Editing a minibinder against a DUF5615 family PIN-like protein

The target was a DUF5615 family PIN-like protein from Actinomycetota.

Target sequence: MRLLLDANLSPRVAESLRDAGFDAVHVSDLDLLTASDDEIFDRAAEDGLVVVTADSDFGALLTMRRTKSPSVVHLRHVAELVAEVHTDLLVANLPQIAENLNRGAIVSLSPTRLAIRDLPIG

Starting binder sequence: SLVLRNYYKNGVKAFDTMKRLSRENGVPISRAMADRVKELIGEIKALYIAAGDPDADEDDLAMRAFLKFAEVEALKRQYEAELRRALQ

A model of the two together, with the target as the first chain:
């Protein structure tokens, strides 16, 4: 499972996840920092990456395209929180959802809620 | 609650990792740090058990457990920094 962190999350989150033993990169590591959500979606599907984002737009793309990939982790209610909190939230939950993400899922995650939907949506 | 269970399981795992690193490298976890981590994990467990009550405010319990889990992770990072310094 390789994670691709969207531009709305700090590159420090990817670094901290790597330090915690996860395979993670940020869009800036792939020259995608200014890429559209469509471009990031397509790259993630091509390379088998799991998109991690604080933005609802990837869920909309999964719904519209009805694809089985890429898997998405949508961090909710975290926009005002710091990179350490984003990292801790992911470290706390990724181990228990890895199989879902490998099969194709969209996961909604906040400090108080975890919801999993299998892909394709709909 | 899935997140409460995850905070407990992965809090325990964080401490297990610290203990393994201490054993493998011969760099002890201080008594104060070990006691604080154990205390935090116990508190997370209590919050997880409390969430079994149908009248519990599960969101409040989950947020409180997350903050304690974040403190466990901060202590683990502190120990890892101490370990790196000791091994340089």

Every structure and binding outcome here was computed, and nothing was measured.

The first design carried N6H in binder helix 1. Relative to the starting binder, which served as the reference, the edit made the predicted interaction much weaker. N6 had hydrogen bonded to target N93 and rested against target Q96, whereas with histidine no reliable binding pose emerged. The ring may have been too bulky for the space the small amide occupied. N6 was kept.

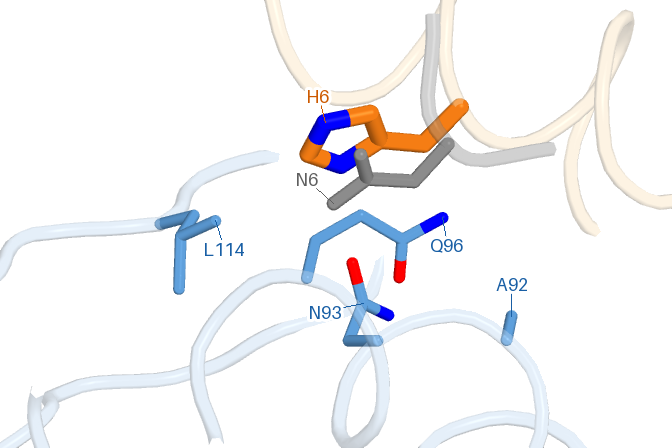
N6H near target A92, N93, Q96 and L114, with the old side chain in gray, the new one in orange and target residues in blue. Throughout, dashed lines are the polar contacts of just the one model drawn; the text follows the consensus of the predictions, so the two can differ.

The K13V edit, further along helix 1, seemed to help predicted binding. Neither lysine nor valine kept steady contact with the target, but binder F69 gained packing against target V91. Any benefit was probably indirect, perhaps a small shift in how the binder helices sat. This design became the reference.

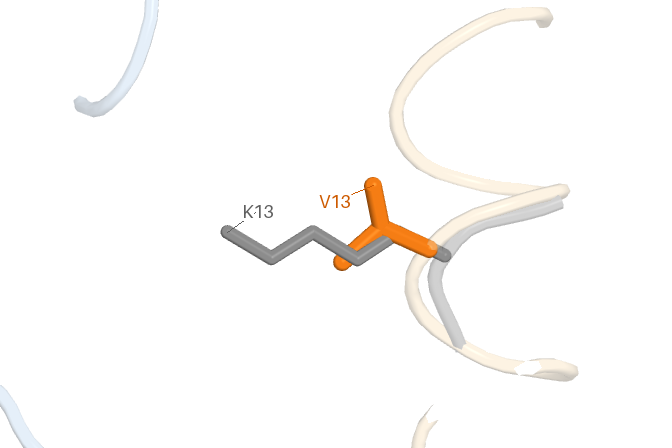
K13V, with no target residue close enough to be drawn.

The computed verdict on V3S, in helix 1, was greatly reduced binding. V3 had packed against target T112, R113 and L114, where a loop runs into a strand. Serine only grazed these residues and target P111, suggesting that a small polar group could not replace valine's branched hydrocarbon. The edit was dropped.

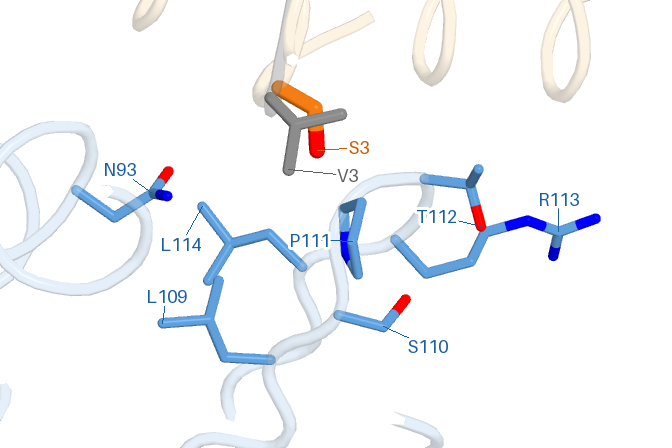
V3S beside target N93 and the stretch from L109 to L114.

When A70L and E73R were modeled together in helix 3, the complex was stabilized. A70 had hardly reached target D88, while leucine packed against both V85 and D88 on the target helix. E73 had placed a negative charge beside that same aspartate, whereas arginine formed a salt bridge with it and also lay against target V91. Binder F69 moved its packing from target V91 to D88, and binder F66 lost its contact with D88. Better filling and charge pairing were both plausible causes, but this design could not separate them. Both edits entered the reference.

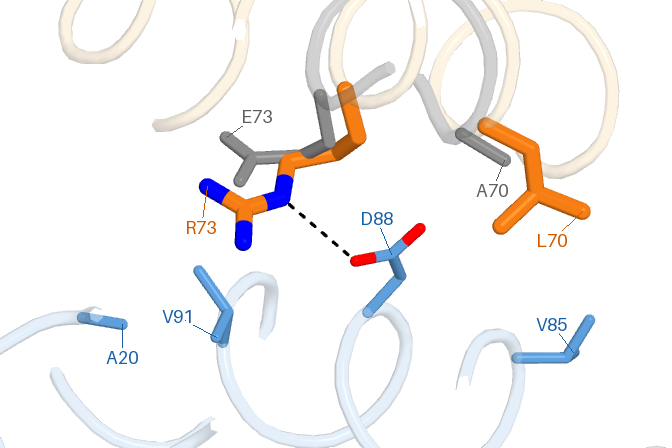
A70L and E73R with target V85, D88 and V91.

With A32E, in helix 2, predicted affinity stayed about level with the reference. Neither side chain made lasting contact with the target, so the added charge probably lay too far from the interface to matter. The edit was not carried forward.

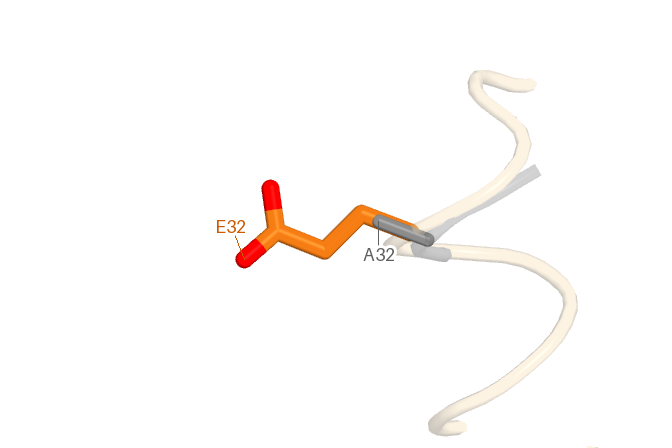
A32E, with no target residue near enough to appear.

Computationally, the binder carrying N6I and K9Y in helix 1 bound far less favorably than the reference. Isoleucine packed against target A92, N93 and Q96 but could not make asparagine's hydrogen bond to N93. K9 had brushed target Q96, and tyrosine found no steady partner. The hydrogen bond from binder N10 to target Q96 also disappeared, as did the packing of binder D59 against target T112. A branched residue at position 6 may have disturbed the fit, though the loss could not be assigned to either edit alone. Both were discarded.

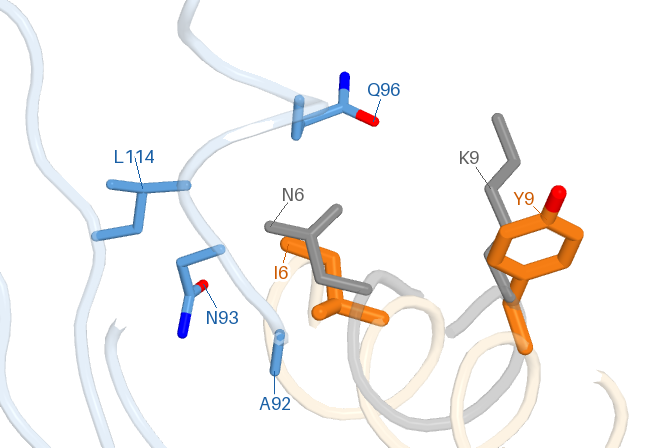
N6I and K9Y near target A92, N93, Q96 and L114.

Relative to the reference, Y7E in helix 1 made the modeled interaction much weaker. Y7 had spanned two parts of the target, packing against A92 in the helix and hydrogen bonding to the backbone of P111 in the loop. The glutamate design could not be placed on the target with confidence. Glutamate offers neither a broad ring nor a hydroxyl donor, which likely cost both interactions. Y7 stayed.

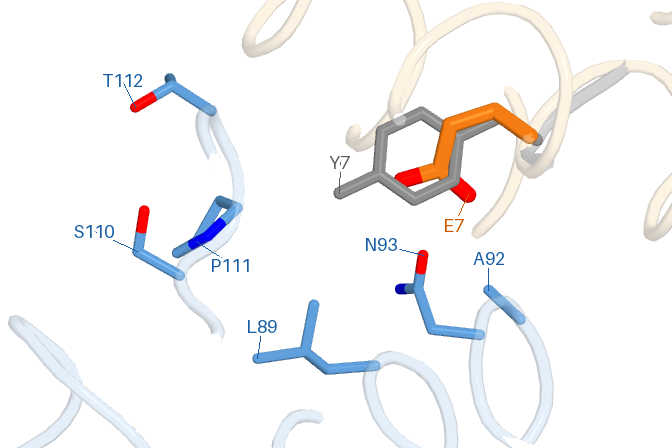
Y7E, laid onto the earlier design's pose, among target L89, A92, N93 and P111.

The N10Q edit, in helix 1, appeared to help in the prediction. N10 had hydrogen bonded to target Q96 and to the backbone of target A92. Glutamine, one methylene longer, kept the packing against A92 but made neither bond, while binder R5 gained a hydrogen bond to target Q96. That rearrangement may have contributed, although the contacts did not fully explain the gain. N10Q joined the reference.

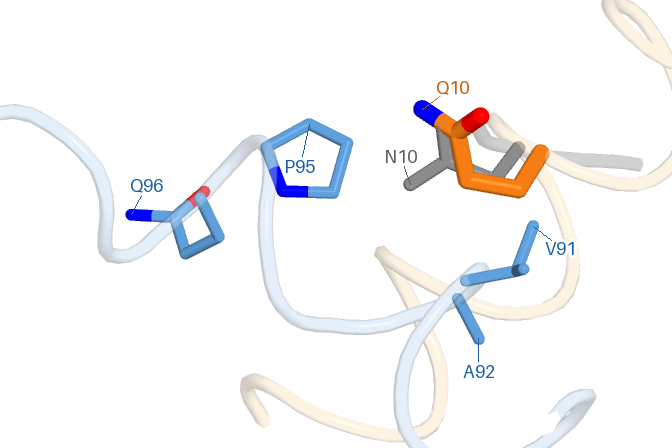
N10Q with target V91, A92, P95 and Q96.

For M63D, in helix 3, the verdict was sharply reduced predicted binding. Methionine had lain across P111 and T112 of the target loop, and aspartate scarcely reached T112. A short, charged side chain was probably a poor cover for the nonpolar proline ring. M63 was retained.

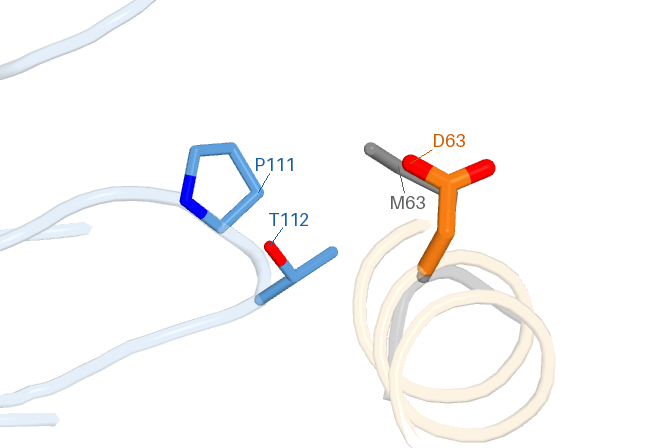
M63D beside target P111 and T112.

When F69K was modeled in helix 3, the complex was severely destabilized. F69 had packed against target D88 and A92, and the lysine design gave no dependable pose. Although lysine could in principle pair with that aspartate, the position appeared to need the broad nonpolar face of the ring more than a complementary charge. The reference was unchanged.

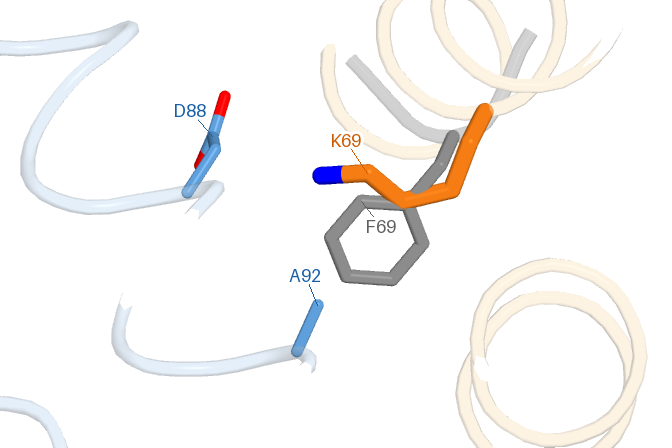
F69K with target D88 and A92.

With N6V in helix 1 and M63K in helix 3, predicted affinity fell far below that of the reference. Valine packed against target A92, N93 and Q96 without the hydrogen bond to N93. Lysine gave up methionine's packing on the target loop and only skimmed T112. Elsewhere, binder V3, R5 and D59 lost their packing or hydrogen bonding with target L114, Q96 and T112, respectively. The result resembled the earlier designs containing N6I and M63D, so either edit could have been responsible. Neither was kept.

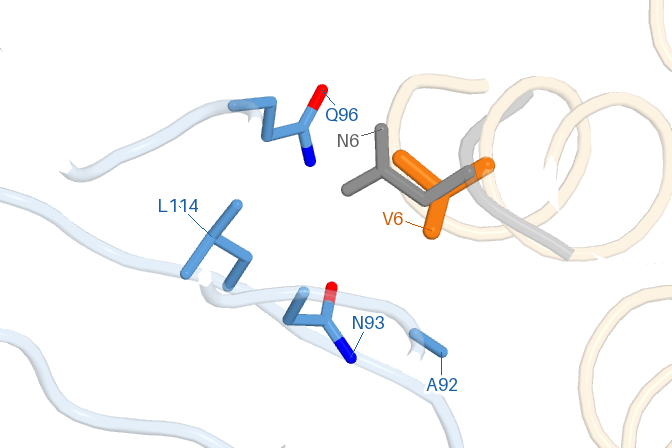
N6V near target A92, N93, Q96 and L114.

Computationally, the binder carrying N6G bound comparably to the reference. Glycine lost the hydrogen bond to target N93 and only lightly touched target A92 and Q96, while the backbone of binder L2 gained a hydrogen bond to Q96. The bond to N93 therefore looked dispensable, at least in this background. Crowding became the likelier explanation for the histidine result, and for any part that isoleucine or valine had played in the paired edits. The reference kept N6.

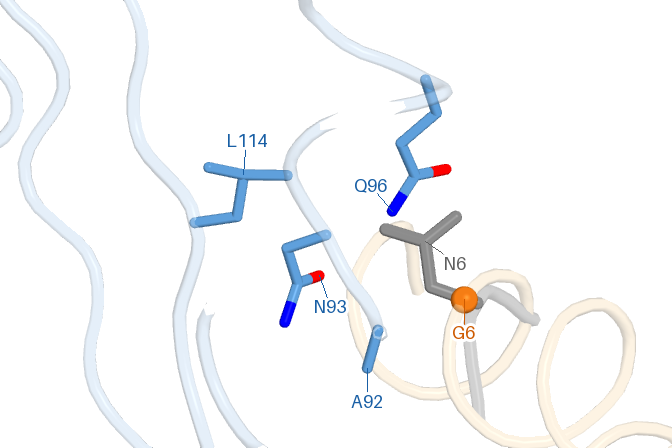
N6G with target A92, N93, Q96 and L114.

Compared with the reference, A62Y in helix 3 made the predicted interaction far weaker. Tyrosine packed against target T112, as alanine had, but binder D59 lost its own packing there. The large ring found no new partner and may have wedged apart a spot where a methyl group was enough. The edit was set aside.

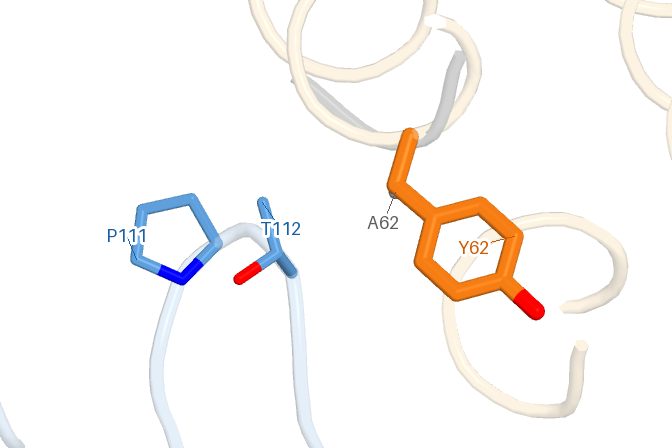
A62Y beside target P111 and T112.

The L70H edit, in helix 3, seemed to do little to computed binding. Leucine had packed against target V85 and D88. Histidine kept the V85 contact, reached target E84 and hydrogen bonded to D88. Binder Y7 also gained packing against target P111, and binder F66 against target D88. This partly nonpolar, partly acidic patch apparently accepted either chemistry. L70 remained in the reference.

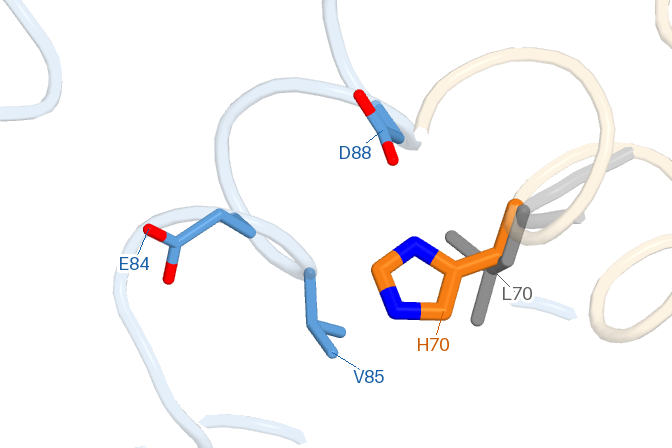
L70H with target E84, V85 and D88.

The modeled verdict on V3R, in helix 1, was much reduced binding. Arginine still lay against target T112 and R113 but lost valine's contact with target L114, and it brought a positive charge close to R113. Taken with V3S, this suggested that the site favored a compact hydrophobic side chain able to pack against the leucine. V3 was kept.

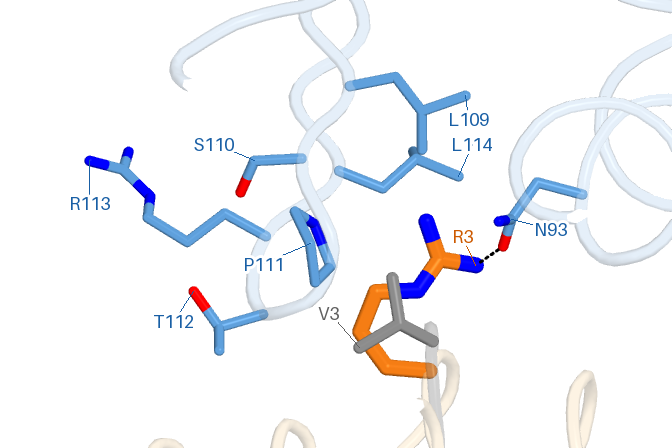
V3R beside target N93 and the stretch from L109 to L114.

When R73H was modeled in helix 3, the complex was strongly destabilized. Histidine still touched target D88, but the salt bridge and the packing against target V91 were gone. Being shorter and mostly uncharged at neutral pH, it probably could supply neither. This supported a role for R73 in its own right, without showing how much A70L had added. R73 stayed.

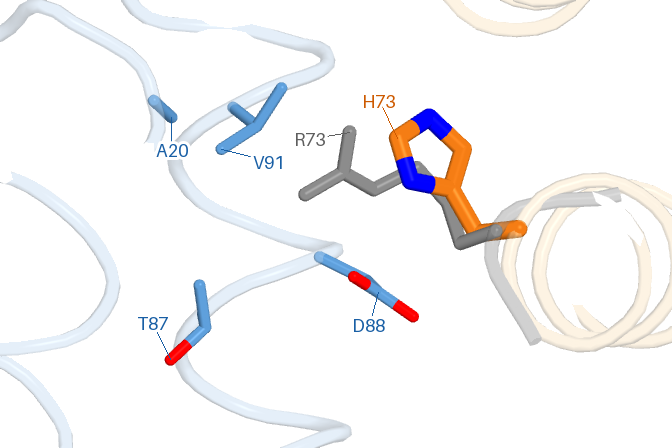
R73H near target T87, D88 and V91.

With F66M, in helix 3, expected affinity was diminished versus the reference. F66 had packed against V85 and L89 of the target helix and P111 of the target loop, and methionine retained only P111. Hydrophobic character alone seemed insufficient, with the width of the ring needed to reach both surfaces. The edit was not adopted.

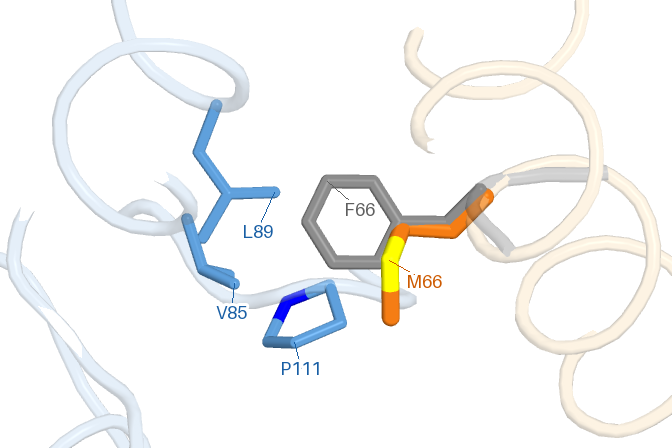
F66M with target V85, L89 and P111.

The best design overall carried N10Q, K13V, A70L and E73R. It was predicted to bind far better than the starting binder, and its interface was modeled with confidence.

Final binder sequence: SLVLRNYYKQGVVAFDTMKRLSRENGVPISRAMADRVKELIGEIKALYIAAGDPDADEDDLAMRAFLKFLEVRALKRQYEAELRRALQ

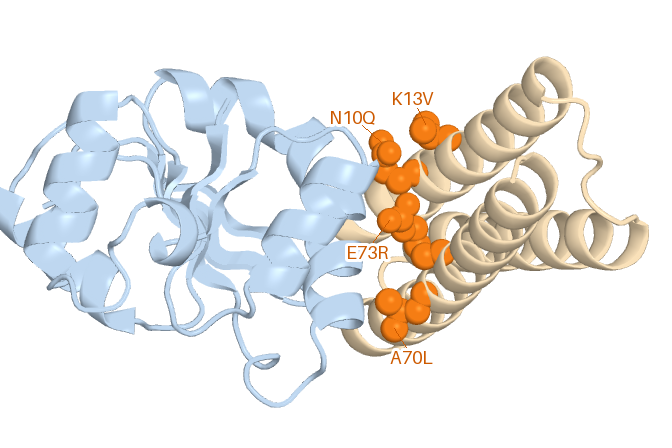
The whole final complex, with the target in pale blue, the binder in pale orange and side chains that differ from the start as orange spheres.

Taken together, the predictions favored a binder whose helices 1 and 3 covered the target's helical surface from E84 to Q96 and the neighboring loop and strand from P111 to L114. On the binder, the interface depended on a compact hydrophobic residue at position 3, tyrosine at 7, a long nonpolar side chain at 63, and aromatic rings at 66 and 69. Near target D88 the predictions favored a long, positively charged side chain, with binder R73 forming a salt bridge and either leucine or histidine fitting at position 70. Binder R77 also paired with target D88, and binder D59 with target R113, though neither was edited. Glutamine at binder position 10 and valine at 13 were favored for less evident reasons.

The predictions also favored keeping binder positions 6 and 62 small, with asparagine or glycine at the former and alanine at the latter. They argued against bulk at those two sites, against trading the packing residues at 3, 7, 63 and 69 for charged or small polar ones, and against giving up the ring at 66 or the reach and charge of arginine at 73.